The target was a DUF3052 domain-containing protein from Actinomycetes.

Target sequence: MAATAGPDAGSRFGFAPGQEIQEFGYDTDVDEAVRSAVSDVTGTDLVDEEYSDVVDGAIIWWRDDDGDESDLTDLLVDALDNLDDAGTIVVLTPKPGRGGHVGPAVVEDAARTAGLQPTGSVAAGADWNGLRLLARGRGR

Starting nanobody, numbered sequentially along its chain: QVQLQESGGGLVQPGGSLRLSCAASGTRLRWRRIGWYRQAPGKERELVASIRGVRRIEYAESVEGRFTISRDNVKNTLYLQMNSLKPEDTAMYYCRDFRYDSWGQGTQVTVSS

The predicted pose of the binder on its target:
């Protein structure tokens, strides 16, 4: 069943009003509409990599030239430092055929190594794939 | 708040070398796109080199092959190795985090002819 007639992209990532969402990996290739959809749902601006207080979620823009699976694992560990115990991370990777494409298995393996539970793909605009990761699968 | 501190500039003869440093606080350089800009007297600031992640490196055509950008993630420091310097490389050099529109004081590089 297609659920695209309901909440916008920010809600599809699992974000909600009042939440603080941390952003990693911003560059000129990001999908600005995806960023706006997140901020529109939460009512707050995205915080950057320097933010050191508790966040409810994170979005990560990841391309193959950002690093390998081990580097992505390290980023996920860093993102977990601030993440609420029930928080959600969405990893955004370029679609197949786009420069910088990263396969979902790489993201899933990095996530499991970092202690996150992959829960499925999410729509992330025309040029990016999203993979949702939940913190509550770690260490309980 | 991101804070960037440039250093390593100086006076050098044509053909010489310098290594610029940019120490960062308030951001983890490993995950950011960050780079060097320069501004010669009477000119606009121009991108010299930038880096994101492990492999995303760009150079201005005028410096490609002579300058090398690199990053030390442990020291949280960005570098610009400048070789085969020319008088036209004379400028104030700035490091910049691409997410923000703020600049440090820069470090002067002067290549005497």
């Amino acid at each position: 069943m297609a659920a695209t007639a309901g909440p916008d992209a920010g809600s599809r990532f699992g974000f909600a009003p009042g939440q603080e969402i941390q952003e990693f990996g911003y560059d000129t290739d990001v999908d600005e509409a995806v960023r706006s959809a997140v901020s529109d749902v939460t009512g707050t601006d995205l915080v950057d990599e320097e933010y050191s207080d508790v966040v409810d979620g994170a979005i990560i823009w990841w391309r193959d030239d950002d690093g390998d699976e081990s580097d992505l694992t390290d980023l996920l560990v860093d993102a977990l430092d601030n993440l609420d115990d029930a928080g959600t991370i969405v990893v955004l990777t370029p679609k197949p055929g786009r420069g910088g494409h990263v396969g979902p298995a790489v993201v899933e393996d990095a996530a499991r190594t970092a202690g996150l539970q992959p829960t499925g793909s999410v729509a992330a605009g025309a040029d990016w794939n999203g993979l949702r990761l939940l913190a509550r699968g770690r260490g309980r | 708040q991101v804070q960037l501190q440039e250093s390593g500039g100086g006076l050098v003869q044509p053909g010489g070398s310098l290594r610029l440093s940019c120490a960062a606080s308030g951001t983890r350089l490993r995950w950011r796109r960050i780079g060097w800009y320069r501004q010669a007297p009477g000119k606009e600031r121009e991108l010299v080199a930038s880096i994101r992640g492990v492999r995303r490196i760009e150079y201005a055509e005028s410096v490609e092959g002579r300058f090398t950008i690199s990053r030390d993630n442990v020291k949280n420091t960005l570098y610009l190795q400048m070789n085969s310097l020319k008088p036209e490389d004379t400028a104030m050099y700035y490091c910049r985090d691409f997410r923000y529109d703020s600049w440090g004081q820069g470090t002067q590089v002067t290549v005497s002819s």

Every structure and effect described here came from computational prediction, not from measurement.

## Trial 1: Positions 31, 54 and 99

We began with W31G, V54H and R99Y, one replacement in each binding loop. Trp31 in CDR1 lay against the target's helix at Asp74 and Leu75 and hydrogen-bonded to Asp78. Val54 in CDR2 paired backbones with target Asp66, and Arg99 in CDR3 formed a salt bridge with target Glu23.

The result was a large predicted loss, so the starting design remained the incumbent, our best so far. No reliable pose emerged. Glycine could have left a gap where the tryptophan ring had been, but the three effects were inseparable.

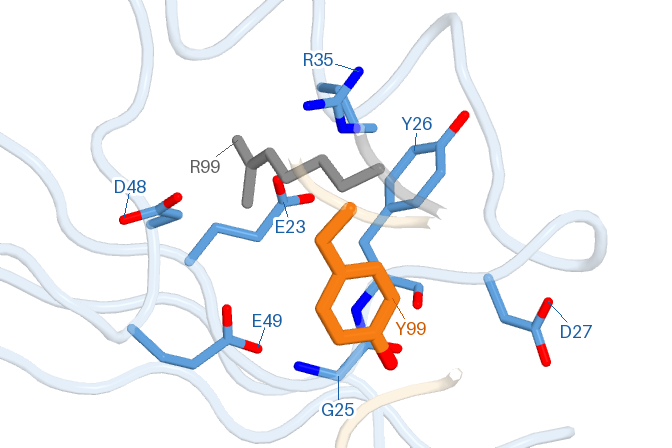
R99Y is overlaid on the incumbent's pose, with the old side chain gray, the new one orange and target residues, including Glu23, Arg35 and Asp48, blue. The close-ups each come from a single predicted structure, whose polar contacts are dashed; the text counts only contacts that most of the models share.

## Trial 2: Positions 30 and 31

R30N and W31I changed two neighbours facing the target's helix. Arg30 made salt bridges with target Asp71 and Asp74, while Trp31 covered Asp74 and Leu75.

This pair brought a predicted loss and was dropped. With the variant's placement uncertain, lost charge and a smaller packing surface were both possible causes.

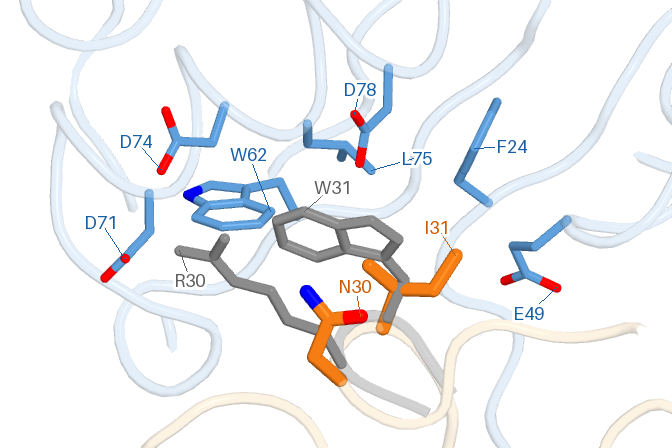
R30N and W31I are overlaid on the incumbent's pose near target Asp71, Asp74, Leu75 and Asp78.

## Trial 3: Position 32

R32H replaced a CDR1 arginine that formed salt bridges with Asp48 and Glu49 in a target loop.

A predicted loss followed, and the incumbent stayed. The histidine variant had no dependable pose. Shorter and mostly neutral, histidine probably could not reproduce arginine's hold on that loop.

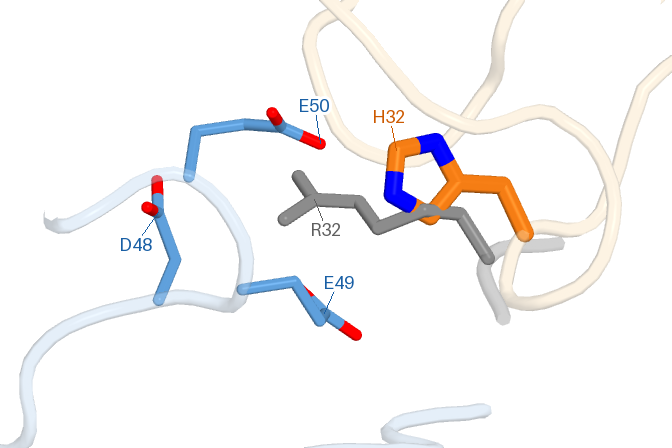
R32H is shown with target Asp48, Glu49 and Glu50.

## Trial 4: Positions 55, 99 and 100

Next came R55G, R99Y and Y100H. Arg55 hydrogen-bonded to the target's backbone at Asp64 and Asp65, Arg99 paired with target Glu23, and Tyr100 hydrogen-bonded to target Asp48.

The set was discarded after a predicted loss. No trustworthy contacts were available to explain it, though removing two arginines may have reduced attraction to this acidic surface.

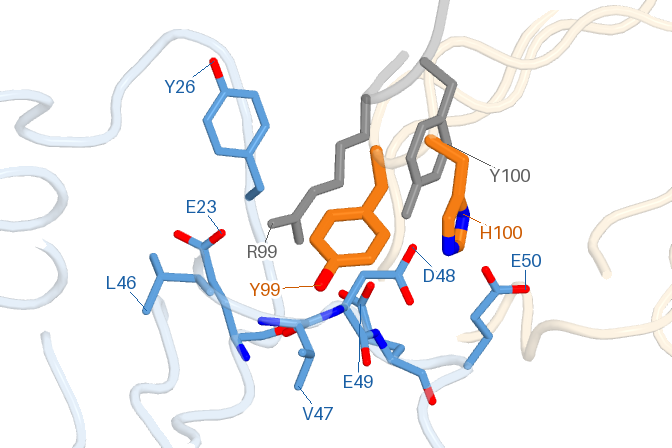
R99Y and Y100H are superimposed on the incumbent's pose beside target Glu23, Tyr26 and Asp48.

## Trial 5: Positions 30 and 52

R30Y came with R52E. Arg30 bridged to target Asp71 and Asp74, and Arg52 in CDR2 engaged three target aspartates, Asp27, Asp65 and Asp66.

The prediction was a loss, leaving the incumbent in place. The pose was unresolved. Glutamate among three aspartates would be expected to suffer repulsion, although R30Y could also have contributed.

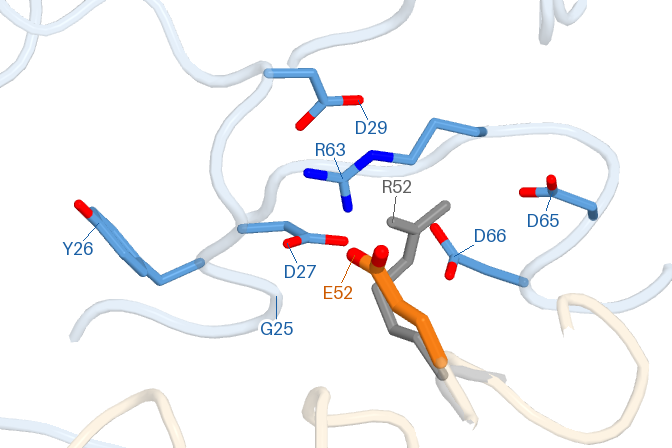
R52E is overlaid on the incumbent's pose among target Asp27, Arg63, Asp65 and Asp66.

## Trial 6: Position 28

R28S shortened a CDR1 side chain that formed a salt bridge with Asp78 on the target's helix.

This produced a large predicted gain and a new incumbent. Ser28 itself only grazed target Glu49 and Glu50, but its neighbours acquired contacts. Thr27 made a backbone hydrogen bond to target Glu50, Trp31 met target Glu49, and Arg32 met target Gly25. The small residue probably let CDR1 settle against the target's loops, which apparently mattered more than one salt bridge.

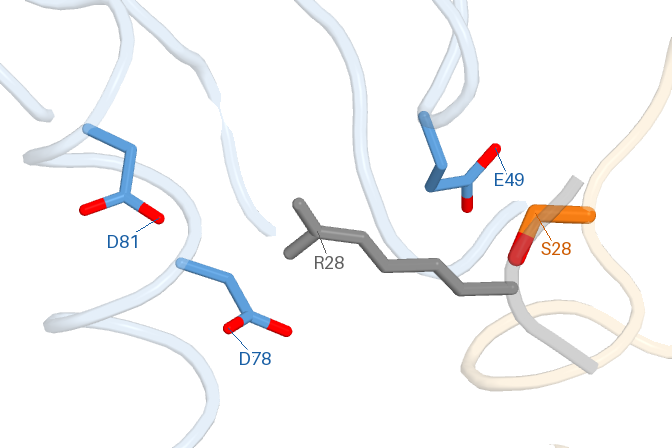
R28S is shown with target Glu49, Asp78 and Asp81.

## Trial 7: Positions 32 and 98

R32Q and F98Y arrived together. Arg32 lay against target Gly25 and Tyr26 and bridged to Asp48 and Glu49. Phe98 in CDR3 rested on target Thr28.

Both were carried forward with a predicted gain. Gln32 gave up the salt bridges but kept the packing, and its backbone bonded to target Glu49. Tyr98 stayed on target Thr28. Binder Ser28 and Trp31 also gained hydrogen bonds to Glu49, although Trp31 lost touch with target Phe24. The network around Glu49 may explain the gain, but neither replacement was tested alone.

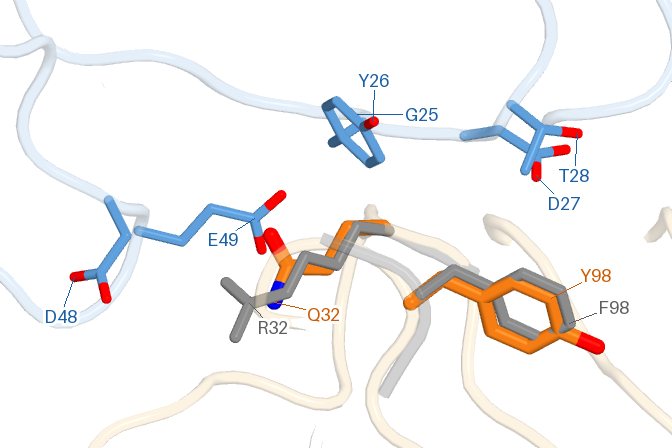
R32Q and F98Y appear with target Gly25, Tyr26, Thr28 and Glu49.

## Trial 8: Positions 30, 32 and 55

This trial combined R30W, Q32D and R55K. Arg30 now only brushed target Glu49 and Asp78, and Gln32 touched target Gly25, Tyr26 and Glu49. Arg55 bonded to the target's backbone at Asp64, Asp66 and Gly67.

The predicted loss was large, and none was kept. The variant could not be placed reliably. Putting aspartate beside target Glu49 was one plausible cause among the three.

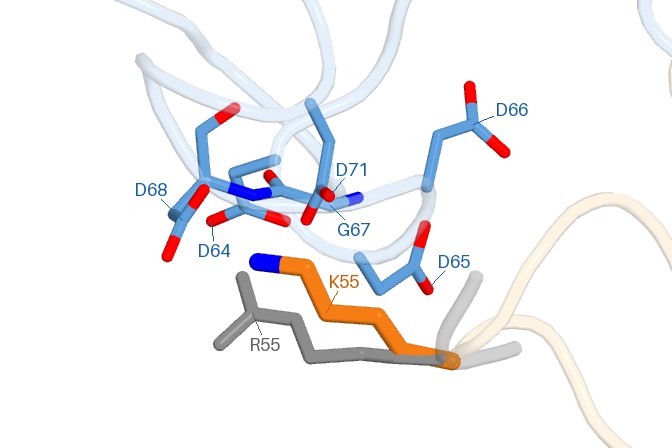
R55K is superimposed on the incumbent's pose near target Asp64, Asp66, Gly67 and Asp68.

## Trial 9: Positions 54, 56 and 99

The replacements were V54A, R56H and R99Y. Val54 touched target Asp71 and paired backbones with Asp66. Arg56 held target Asp65 through a backbone bond and a salt bridge. Arg99 bridged to target Glu23 but sat near the target's positively charged Arg35.

A predicted gain made this the incumbent. Ala54 preserved valine's contacts, and His56 exchanged the salt bridge for a hydrogen bond. Tyr99 hydrogen-bonded to target Glu23 and lay against Tyr26 and Asp48. Relief of repulsion from Arg35 may have helped, though nothing isolated it. R99Y had also appeared in two losing sets, a reminder that a group's outcome says little about each member.

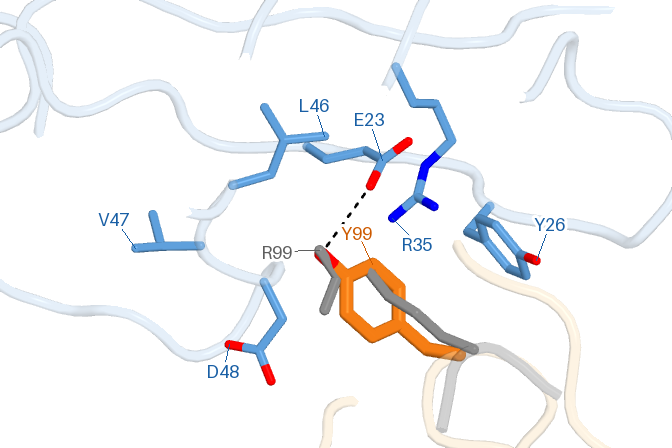
R99Y is shown among target Glu23, Tyr26, Arg35 and Asp48.

## Trial 10: Position 52

R52Q neutralized the binder arginine that bridged to target Asp27, Asp65 and Asp66 while lying close to target Arg63.

On its own it caused a large predicted loss, so arginine stayed. No convincing pose remained. The three salt bridges probably outweighed any repulsion from Arg63.

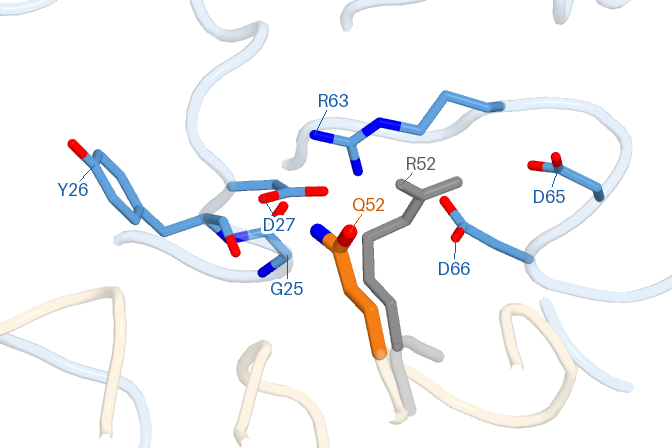
R52Q is overlaid on the incumbent's pose beside target Asp27, Arg63, Asp65 and Asp66.

## Trial 11: Positions 28, 52 and 100

S28R, R52K and Y100L were tried together. Ser28 hydrogen-bonded to target Glu49, Arg52 held the target's aspartate cluster, and Tyr100 hydrogen-bonded to target Asp48.

A large predicted loss ruled the set out, and its contacts were uncertain. Restoring Arg28 reversed an earlier gain, making it a likely contributor, though perhaps not the only one.

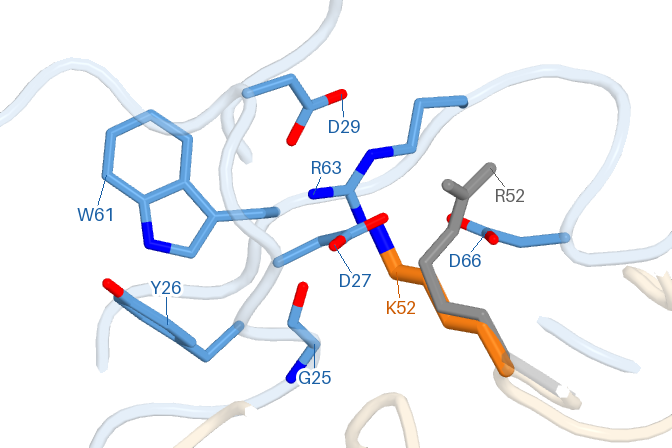
R52K is superimposed on the incumbent's pose near target Asp27, Arg63 and Asp66.

## Trial 12: Positions 31, 52 and 55

Then came W31R, R52Y and R55N. Trp31 nestled against target Glu49, Trp62, Asp74 and Leu75. Arg52 engaged its three target aspartates, and Arg55 now bridged to target Asp68 and Asp71.

The incumbent stood, as the variant showed a large predicted loss and no credible pose. Disturbing three well-connected side chains probably removed too much, but their shares were unknown.

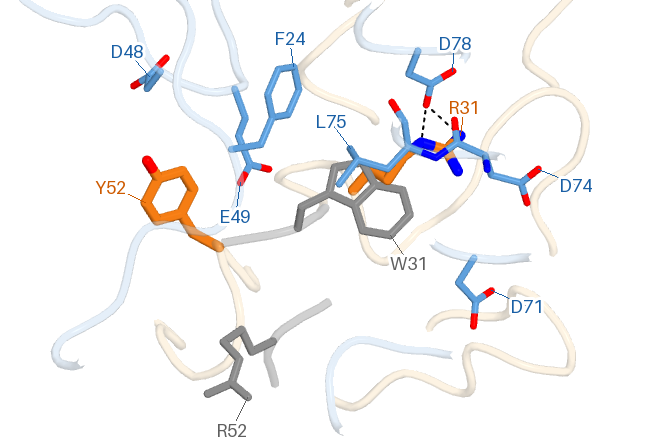
W31R and R52Y are shown with target residues including Glu49, Asp74, Leu75 and Asp78.

## Trial 13: Positions 28 and 33

S28K accompanied R33S. Ser28 bonded to target Glu49, while Arg33 in CDR1 paired backbones with target Tyr26 and formed a salt bridge with Asp27.

Together they gave a predicted loss and were set aside. Lys28 touched target Glu49 and Glu50 without serine's hydrogen bond. Ser33 kept the backbone pairing and hydrogen-bonded to target Asp27, and binder Arg30 added a backbone bond to Glu49. Either the bulk at 28 or the missing salt bridge at 33 could have been responsible.

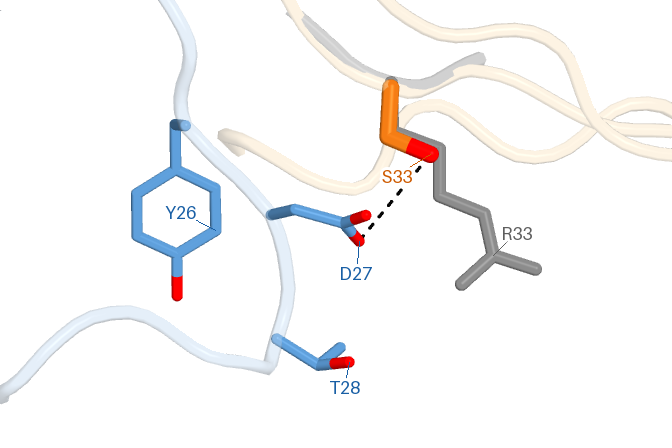
R33S appears beside target Tyr26, Asp27 and Thr28.

## Trial 14: Positions 26, 27 and 100

This trial introduced G26N, T27H and Y100K. The binder's Gly26 and Thr27 both made backbone hydrogen bonds to target Glu50, and Tyr100 rested on and bonded to target Asp48.

The outcome was a predicted loss, with nothing retained. Lys100 bridged to target Asp48 and Glu50, but Asn26 found no stable contact and His27 only skimmed target Glu49. Binder Ser28 lost its bond to Glu49, and Tyr98 left target Thr28. Loosening the start of CDR1 may have cost more than the new salt bridges supplied.

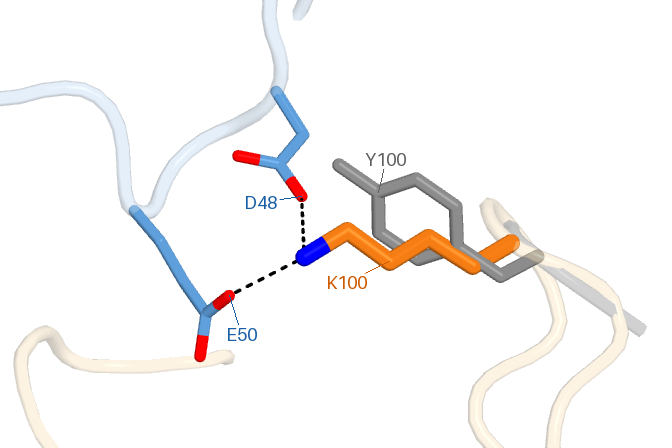
Y100K is shown with target Asp48 and Glu50.

## Trial 15: Position 52

R52K was now tried alone, keeping a positive charge where arginine met target Asp27, Asp65 and Asp66.

It registered a predicted loss, milder than glutamine's, and was not adopted. Lys52 bridged to Asp65 and Asp66 but missed Asp27. Binder Gln32 also left target Gly25 and Tyr26, and Arg33 lost its backbone pairing. Arginine's broad, forked tip apparently tied two target loops together in a way that lysine's single amine could not.

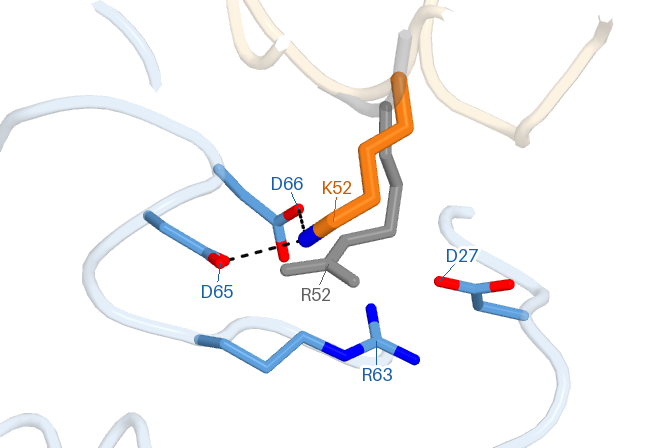
R52K appears among target Asp27, Arg63, Asp65 and Asp66.

## Trial 16: Position 28

S28F put an aromatic ring in place of the serine that touched and hydrogen-bonded to target Glu49.

Serine was retained, because the predicted loss was large. Phe28 lay against target Glu50 instead, and binder Arg30 gained a salt bridge to target Asp74. Together with the arginine and lysine variants, this suggested that bulky residues here hindered the seating of CDR1.

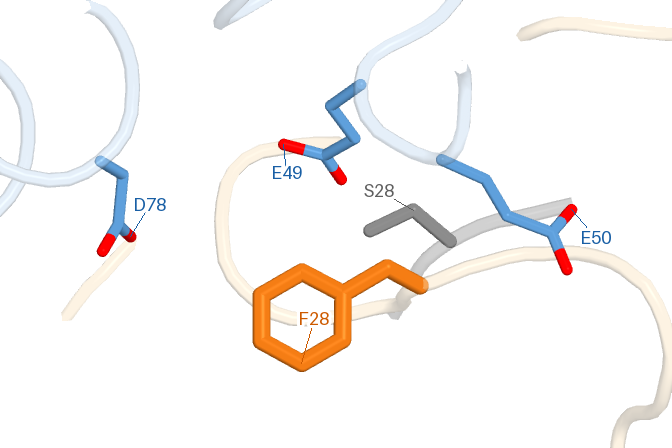
S28F is shown near target Glu49, Glu50 and Asp78.

## Trial 17: Position 32

Q32T replaced the glutamine that spanned target Gly25, Tyr26 and Glu49.

A predicted loss left the incumbent unchanged. Thr32 touched target Tyr26 and bonded to its backbone but no longer contacted Gly25 or Glu49. The short, branched side chain probably could not span both loops.

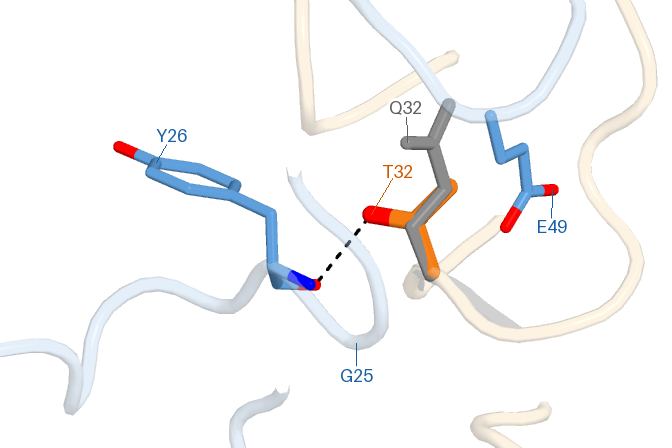
Q32T appears with target Gly25, Tyr26 and Glu49.

## The overall best design

The best design came from trial 9 and carried R28S, R32Q, V54A, R56H, F98Y and R99Y, for a large predicted gain over the start.

Final sequence: QVQLQESGGGLVQPGGSLRLSCAASGTSLRWQRIGWYRQAPGKERELVASIRGARHIEYAESVEGRFTISRDNVKNTLYLQMNSLKPEDTAMYYCRDYYYDSWGQGTQVTVSS

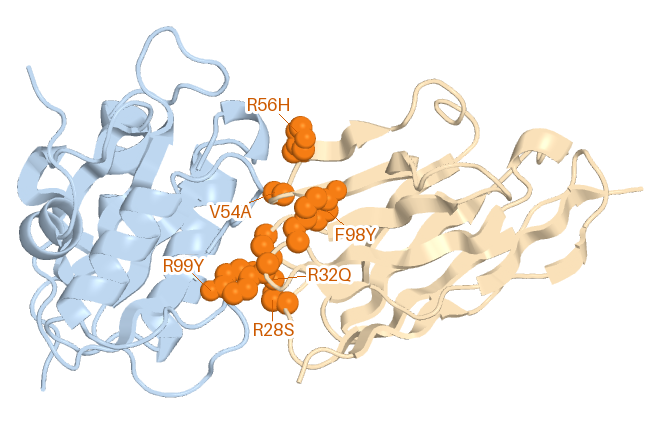
The whole final complex is shown with the target pale blue, the binder pale orange and side chains that differ from the start as orange spheres.

So what did this target want? Although its surface was acidic, the predictions favored well-placed positive charge over sheer quantity, and the best design had shed four arginines. The clearest requirement was binder Arg52, reaching target Asp27, Asp65 and Asp66. Binder Arg30, Arg33 and Arg55 supplied further salt bridges, though none was tested alone.

In CDR1, the predictions favored a small polar serine at 28 and a long, flexible glutamine at 32, with the loop's backbone bonded to target Glu49 and Glu50. On the weaker evidence of combined replacements, they also favored keeping binder Gly26 and Thr27, and the large ring of Trp31 against the target's helix. Binder positions 54 to 56 paired backbones with target Asp65 and Asp66, accepting alanine at 54 and histidine at 56. Tyrosines at 98 to 100 offered packing against target Tyr26 and Thr28 and hydrogen bonds to Glu23 and Asp48.

The predictions argued against bulk at 28, histidine or threonine at 32, and every replacement tried at 52, even lysine. More tentatively, they discouraged removing Trp31 or pointing acidic side chains at the target's acidic loops.